The target is a bacterial polymerase beta nucleotidyltransferase domain-containing protein.

Target sequence, possibly a single domain: MKLLSVNEREKILKDELSRIIDIIKNEYRPDKIILFGSLASGRIHEWSDVDLLIVKNTEKRPVDRIMEICRLVHPKVGIDLFVYTPAEYEILVKEKFSLIMDILSKGRVLYEKRN

Starting antibody Fv, numbered sequentially along each chain: VH: QVQLVQSGAEVKKPGASVKVSCKASGYTFTESGISWVRQAPGQGLEWMGVIYNDGSAEYAQKLQGRVTMTTDTSTSTAYMELRSLRSDDTAVYYCARSLPTIMNVWGQGTTVTVSS VL: DIQMTQSPSSLSASVGDRVTITCRASEDVLRFLSWYQQKPGKAPKLLIYARRSRQTGVPSRFSGSGSGTDFTLTISSLQPEDFATYYCQQEFYDYTFGQGTKLEIK

Predicted complex (target, then binder):
């Protein structure tokens, strides 16, 4: 079986991203959703995934945050999630961790809760 | 600067308990967790557990029932207590600031020796 | 518990060599894999987190790759200060470490 073309992969990923974001916004209700990786940069590969950083106030362990989102979303493509509380996110930004600095410089904020 | 400073070396007999402290400075203590990691002489690193910023803790299955991790937010200090000590608990015990996927600041280590 | 297996357990190399250390998880840990360097008598030092993100101050000759169950730390051109023991750690479930890889001067 041949791999999908870059254009076909891009459409699938964008359609899935739209579906995922709607569910996360409405059912998980995070403070922020940031898209990063190939979909944010536009450098789509045949095997590209959806990459999201999510900020959500929660008492759950890191692994359980990811599992909760996956149960809500039932992703149809590969998905890579980083889920941080607002406090954790603020430390990452304040101390300029390379992961978060790269995401902030190259990523796109898809949702931010108004306060 | 972000820093973790641990209590001094301990010598204990089998069956005793040890409580190691880890004092944080240079960051807001309540915004992250503290992991504990030990290393027996000549051996690798062994994760012991984590205490989260809400006071809840998760322990390595091997140590469940023998270890308690706590914090005192008024002094920015984490504690790890290991009970019913055995000779194979002889190790250097480290604390480390723990964010999801990141243990980037480590204490200097506390040597605990358990000998009869 | 997730078992982490490093390969090789030890290796000898010369300054300037390219070195590759692998880490295999018994279960899928996605991208939640870190690499540490430890010198004798010192606490471990974080090199790489989240599979490939370098910690501040870590030279660019260190790089991480892989996903799922198979991960690699690469040192592109060894320096004298790189002779140490290296550990991988998964951070998806219970934060277990690999058994370590001792890198020695040839």
């Amino acid at each position: 079986m041949k791999l999908l073309s870059v254009n076909e992969r891009e459409k699938i990923l964008k359609d899935e991203l739209s579906r995922i974001i709607d569910i996360i916004k409405n059912e998980y209700r995070p403070d922020k959703i940031i898209l990063f990786g190939s979909l944010a940069s536009g450098r789509i590969h045949e095997w590209s995934d959806v990459d999201l950083l999510i900020v959500k106030n929660t008492e759950k362990r890191p692994v359980d945050r990811i599992m909760e989102i996956c149960r809500l979303v039932h992703p149809k493509v590969g998905i890579d999630l980083f889920v941080y509380t607002p406090a954790e996110y603020e430390i990452l930004v304040k101390e300029k961790f390379s992961l978060i600095m790269d995401i902030l410089s190259k990523g796109r904020v898809l949702y931010e809760k108004r306060n | 600067q972000v820093q973790l400073v641990q209590s001094g070396a301990e010598v204990k007999k089998p069956g005793a308990s040890v409580k190691v402290s880890c004092k944080a400075s240079g960051y807001t203590f309540t915004e992250s967790g503290i992991s504990w990691v030990r290393q027996a002489p000549g051996q690798g690193l062994e994760w012991m557990g984590v205490i989260y910023n809400d006071g809840s803790a998760e322990y390595a299955q091997k140590l469940q029932g023998r270890v308690t991790m706590t914090t005192d937010t008024s002094t920015s200090t984490a504690y790890m207590e290991l009970r019913s000590l055995r000779s194979d608990d002889t190790a250097v015990y480290y604390c480390a600031r723990s964010l999801p996927t990141i243990m980037n600041v480590w204490g200097q280590g506390t040597t605990v020796t358990v000998s009869s | 518990d997730i078992q982490m297996t490093q390969s090789p357990s030890s290796l000898s190399a010369s300054v300037g060599d390219r070195v590759t250390i692998t880490c295999r998880a018994s279960e899928d840990v996605l991208r939640f894999l870190s690499w540490y360097q430890q010198k004798p008598g010192k606490a471990p030092k974080l090199l790489i987190y989240a599979r490939r993100s370098r910690q501040t101050g870590v030279p660019s000759r260190f790089s991480g790759s892989g996903s799922g169950t198979d991960f690699t730390l690469t040192i592109s051109s060894l320096q004298p200060e790189d002779f140490a023991t290296y550990y991988c750690q998964q951070e998806f479930y219970d934060y277990t470490f690999g058994q370590g890889t001792k890198l020695e001067i040839k």

All structures and binding effects here come from computation rather than experiment.

The first variant is heavy-chain Arg97Lys, in CDR-H3, where the arginine forms a salt bridge with target Glu95. It ranks worse than the starting design, which remains the running best. The lysine cannot be placed reliably in the model. Since the charge is unchanged, arginine's longer reach or its guanidinium group probably matters.

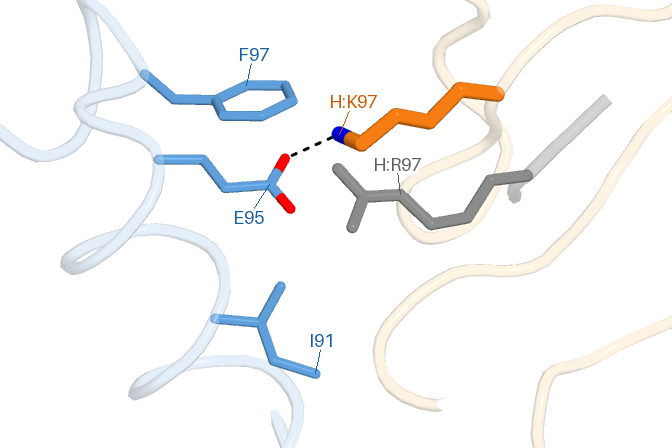
Heavy-chain Arg97Lys, with the old side chain in gray, the new one in orange, and target Ile91, Glu95 and Phe97 in blue. Each close-up shows one of several predicted models, with close polar atoms joined by dashes; some don't hold up in repeat predictions, and the text doesn't count them.

Heavy-chain Pro100Leu and Ile102Ser come next, also in CDR-H3. The proline rests against target Pro62, Tyr84 and Glu88, and the isoleucine against target Phe97. Computed binding goes down sharply, and both are dropped. The pose is too uncertain to read. Losing proline's rigidity or putting a small polar group beside an aromatic ring could each hurt.

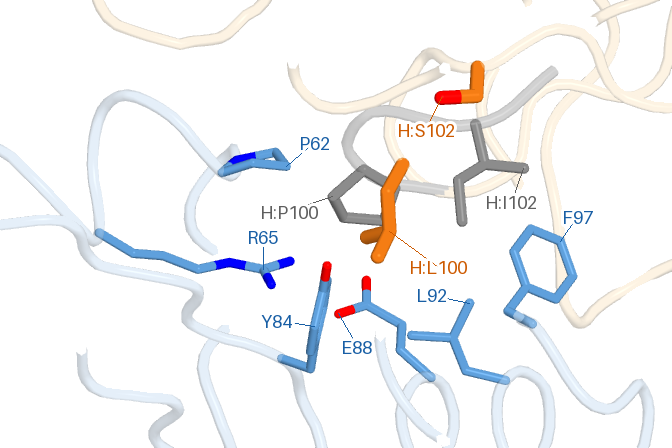
Heavy-chain Pro100Leu and Ile102Ser with target Pro62, Tyr84, Glu88 and Phe97.

Heavy-chain Arg97Ile replaces the partner of target Glu95, while light-chain Thr56Val changes a CDR-L2 residue that only grazes target Lys96. The predicted effect is strongly negative, so the starting design stays. No dependable pose emerges. Removing the salt bridge is the likeliest cause, although the valine may contribute.

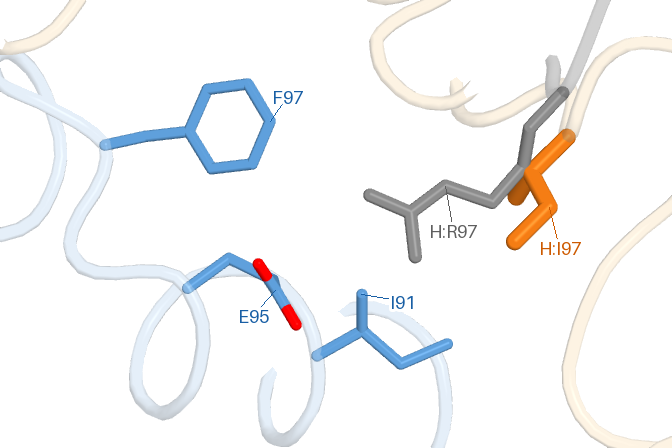
Heavy-chain Arg97Ile with target Ile91, Glu95 and Phe97.

In CDR-L2, light-chain Ser53Ile and Arg54Ser alter a serine that touches target Leu99 and an arginine whose backbone hydrogen-bonds to target Ser98. The variant ranks about level and is not kept. Both contacts survive, with some rearrangement elsewhere. A backbone hydrogen bond needs no particular side chain, which may explain the tolerance.

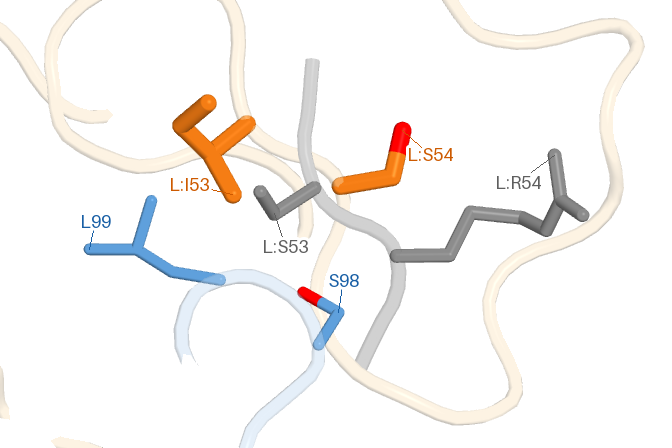
Light-chain Ser53Ile and Arg54Ser with target Ser98 and Leu99.

Heavy-chain Pro100Leu is now paired with light-chain Phe92Leu in CDR-L3. The proline contacts target Pro62, Tyr84 and Glu88, and the phenylalanine contacts target Val63. Computed binding holds steady, and the running best is unchanged. In a shifted pose, heavy-chain Leu100 loses target Pro62, while light-chain Leu92 keeps target Val63 and hydrogen-bonds through its backbone to target Arg61. This casts suspicion on heavy-chain Ile102Ser for the earlier drop, unless the light-chain substitution compensates here.

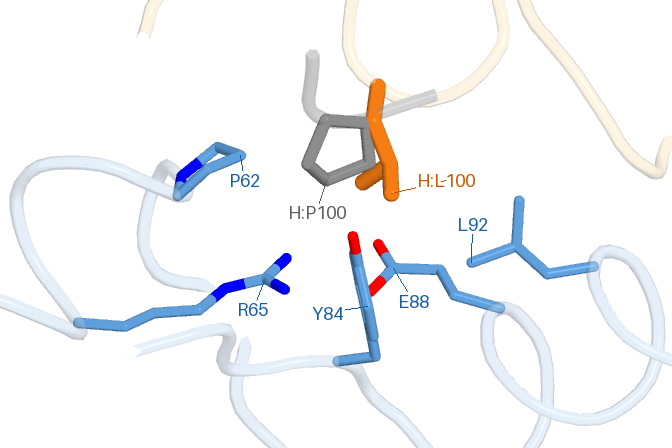
Heavy-chain Pro100Leu with target Pro62, Tyr84 and Glu88.

The next variant combines heavy-chain Ala57Thr, at a CDR-H2 position with no stable target contact, and light-chain Arg31His in CDR-L1, where the arginine forms salt bridges with target Asp51 and Asp80. The modelled interface improves greatly, and both enter the running best. The threonine still makes no lasting contact. The histidine lies against target Phe82 and hydrogen-bonds to the backbone of target Leu81, both in a strand. Nearby, light-chain Leu30 gains target Ile66, and light-chain Phe32 gains target Pro62 and Val63. A compact ring plausibly lets the loop settle onto this nonpolar patch, outweighing the lost salt bridges, though neither substitution is tested alone.

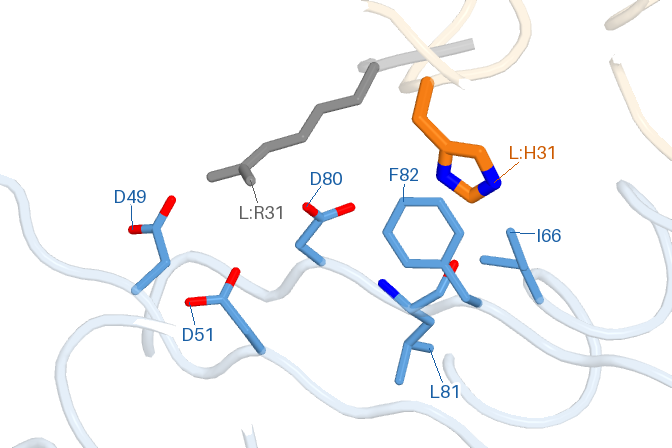
Light-chain Arg31His with target Asp51, Asp80, Leu81 and Phe82.

Heavy-chain Glu31Asp and Leu99Ile follow. The CDR-H1 glutamate touches target Ala87 and Ile91 and sits near the like-charged Glu90, while the CDR-H3 leucine meets target Glu88, Ile91 and Phe97. The predicted effect is neutral, and neither is retained. The aspartate keeps only target Ile91, and the isoleucine trades target Glu88 for Leu92. Reduced repulsion may offset reduced packing.

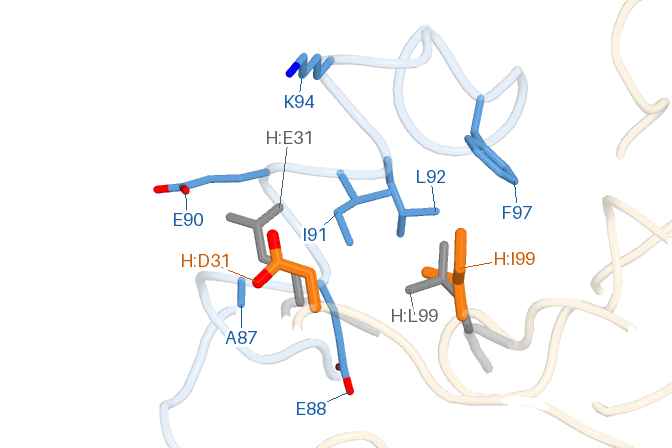
Heavy-chain Glu31Asp and Leu99Ile with target Glu90, Ile91, Leu92 and Phe97.

Light-chain Phe92Met, on its own, replaces a ring that now contacts target Val63 and Met67. It is predicted to boost binding and is carried forward. The methionine touches only target Val63, while neighbouring light-chain Tyr93 picks up target Arg61. A flexible nonpolar chain may fit this helix more comfortably, but the contacts give no clear explanation.

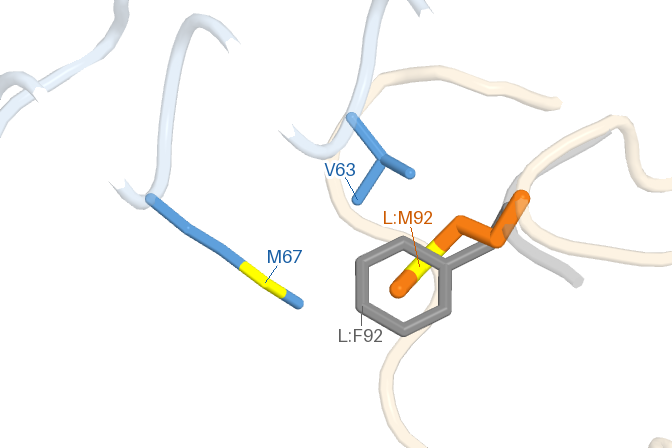
Light-chain Phe92Met with target Val63 and Met67.

Heavy-chain Ser32Leu in CDR-H1 comes with light-chain Gln55Trp in CDR-L2. The serine has no consistent partner, and the glutamine just brushes target Phe97. The ranking hardly moves, so both are left behind. The leucine reaches target Ile91 and the tryptophan packs against target Phe97, but heavy-chain Ile102 loses that same ring. The added bulk may largely exchange one contact for another.

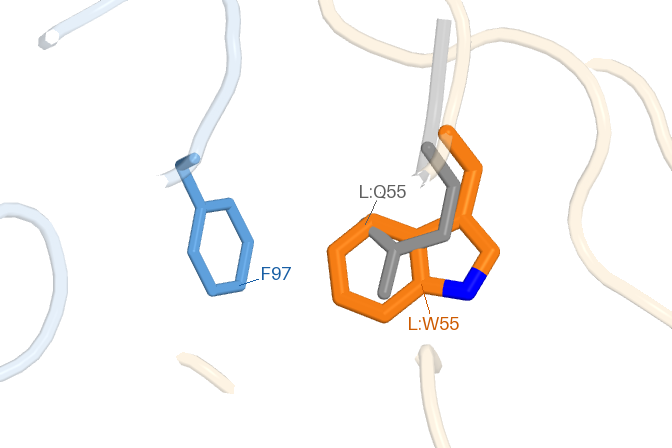
Light-chain Gln55Trp with target Phe97.

Heavy-chain Leu99Phe and light-chain Phe32Tyr change a leucine currently against target Ile91 and Phe97, and a CDR-L1 ring against target Pro62, Val63 and Ile66. Computed binding is essentially unchanged, and the pair is not adopted. The new phenylalanine adds target Glu88 and Leu92, and the tyrosine adds a hydrogen bond to the backbone of target Val63. Heavy-chain Pro100, however, loses target Pro62 and Glu88, perhaps cancelling those gains.

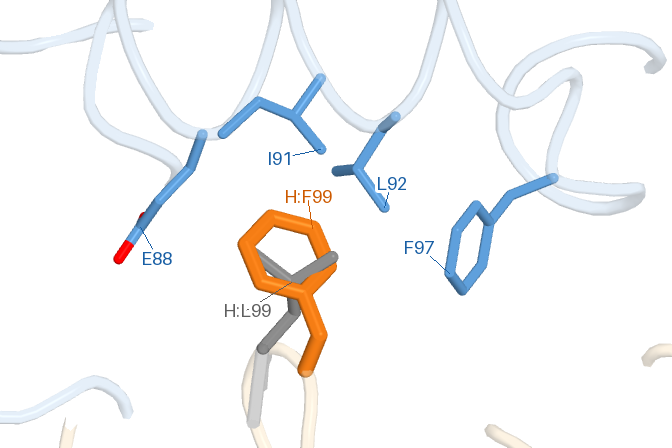
Heavy-chain Leu99Phe with target Glu88, Ile91, Leu92 and Phe97.

Heavy-chain Leu99Phe is then combined with light-chain Arg51Val in CDR-L2. The leucine again starts against target Ile91 and Phe97, and the arginine has a salt bridge to target Asp80. This variant ranks better and becomes the running best. The phenylalanine spans target Glu88, Ile91, Leu92 and Phe97, whereas the valine has no persistent contact. Heavy-chain Thr101 takes over target Pro62 from the adjacent proline, and light-chain His31 gains target Ile66. The larger ring seems to suit this mostly hydrophobic surface, but it brings no net gain in the previous pairing, so the credit belongs to the combination.

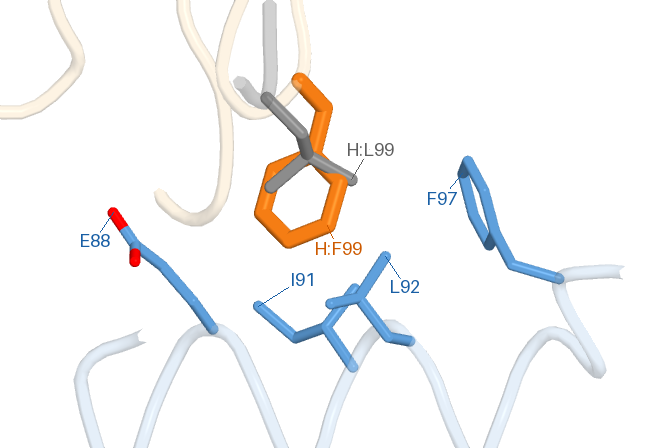
Heavy-chain Leu99Phe beside target Glu88, Ile91, Leu92 and Phe97.

Heavy-chain Tyr52Met and light-chain Ser53Thr affect a CDR-H2 tyrosine lying against target Arg61 and the serine beside target Leu99. The modelled interface neither improves nor deteriorates appreciably, and the running best stands. The methionine lets go of the target, while the threonine touches both target Ser98 and Leu99. A small loss and a small gain may balance.

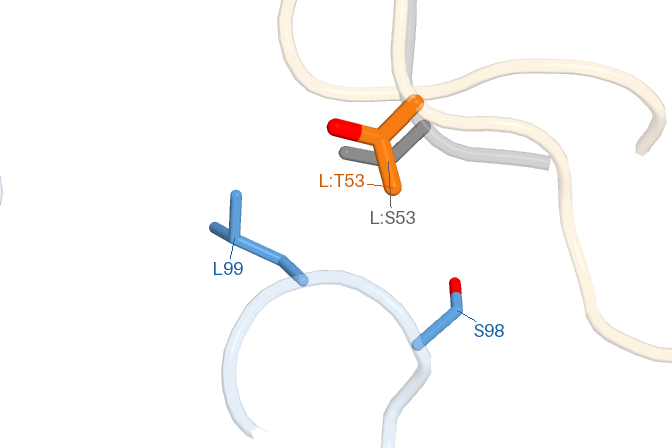
Light-chain Ser53Thr with target Ser98 and Leu99.

Heavy-chain Thr101Lys changes the CDR-H3 residue on target Pro62, and light-chain Arg54Met changes the one whose backbone bonds to target Ser98. Together they are predicted to diminish binding and are discarded. The methionine preserves the hydrogen bond, but the lysine finds no steady partner, and heavy-chain Pro100 loses target Tyr84. A long, charged side chain disturbing CDR-H3 packing is the more likely cause.

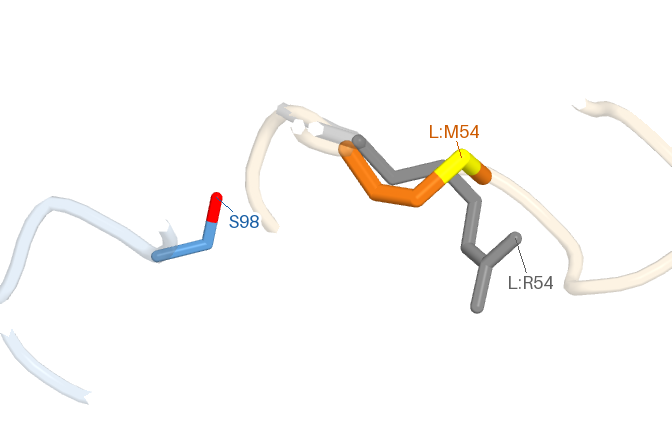
Light-chain Arg54Met with target Ser98.

Light-chain Phe32Leu and Ser53Lys replace the ring on target Pro62, Val63 and Ile66 and the serine on target Leu99. The modelled interface deteriorates severely, and neither is kept. The leucine no longer reaches target Pro62. The lysine leaves target Leu99 for Phe82 and a salt bridge with Asp51. Meanwhile light-chain Leu30 loses target Ile66, light-chain His31 loses target Phe82, and light-chain Tyr49 loses its hydrogen bond to the backbone of target Ser98. Either substitution could drive this rearrangement, which the new salt bridge apparently cannot repay.

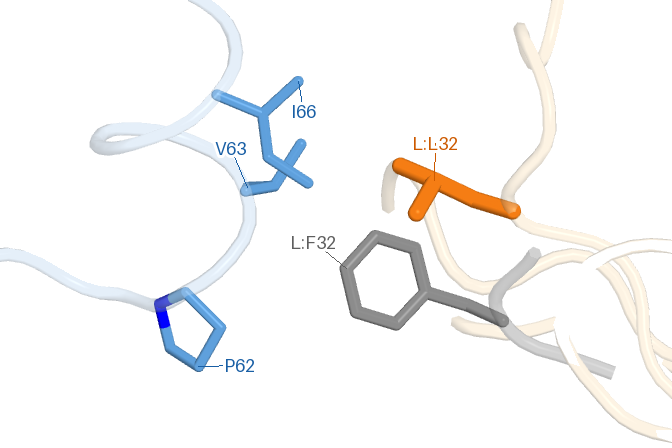
Light-chain Phe32Leu with target Pro62, Val63 and Ile66.

Heavy-chain Tyr52Ser and Glu58Met change two CDR-H2 partners of target Arg61, one packing against it and the other forming a salt bridge. Computed binding stays about the same, as does the running best. Neither new residue holds on to the target, suggesting that these contacts contribute little.

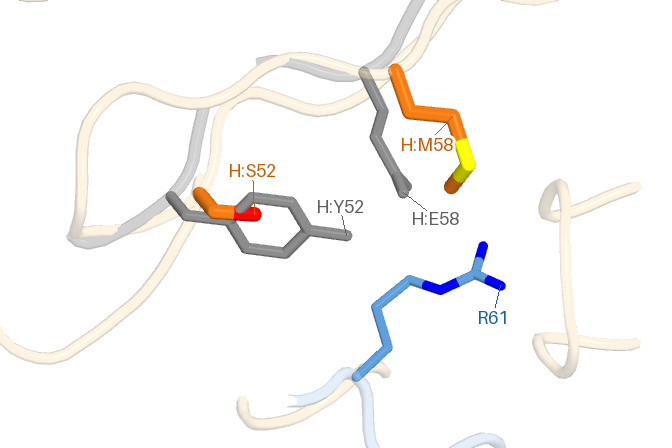
Heavy-chain Tyr52Ser and Glu58Met with target Arg61.

The overall best design carries heavy-chain Ala57Thr and Leu99Phe with light-chain Arg31His, Arg51Val and Phe92Met. It ranks far better than the start, and its interface is predicted with confidence.

Its sequence is: VH: QVQLVQSGAEVKKPGASVKVSCKASGYTFTESGISWVRQAPGQGLEWMGVIYNDGSTEYAQKLQGRVTMTTDTSTSTAYMELRSLRSDDTAVYYCARSFPTIMNVWGQGTTVTVSS VL: DIQMTQSPSSLSASVGDRVTITCRASEDVLHFLSWYQQKPGKAPKLLIYAVRSRQTGVPSRFSGSGSGTDFTLTISSLQPEDFATYYCQQEMYDYTFGQGTKLEIK

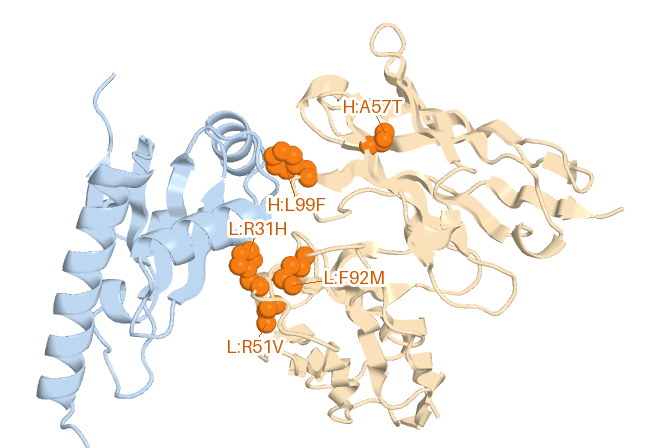
The whole final complex, with the target in pale blue, the binder in pale orange and side chains that differ from the start as orange spheres.

For this target, the predictions favor close packing on two largely hydrophobic patches. On target Pro62, Val63, Ile66 and Phe82, they favor a compact hydrogen-bonding ring at light-chain 31, an aromatic residue at light-chain 32 and methionine at light-chain 92. On target Ile91, Leu92 and Phe97, they favor nonpolar side chains at heavy-chain 99 and probably 102, although the latter's contact can lapse without a net cost. Alongside, heavy-chain 97 does best as arginine, paired with target Glu95. Light-chain Tyr49, a framework residue that is never varied, packs and hydrogen-bonds along the target loop from Phe97 to Leu99.

The other salt bridges tested, to target Asp51, Asp80 and Arg61, appear dispensable, and extra contacts do not automatically help. The predictions argue against replacing heavy-chain Arg97. More tentatively, because the evidence comes from paired substitutions, they also disfavor serine at heavy-chain 102, leucine at light-chain 32, and lysine at heavy-chain 101 or light-chain 53.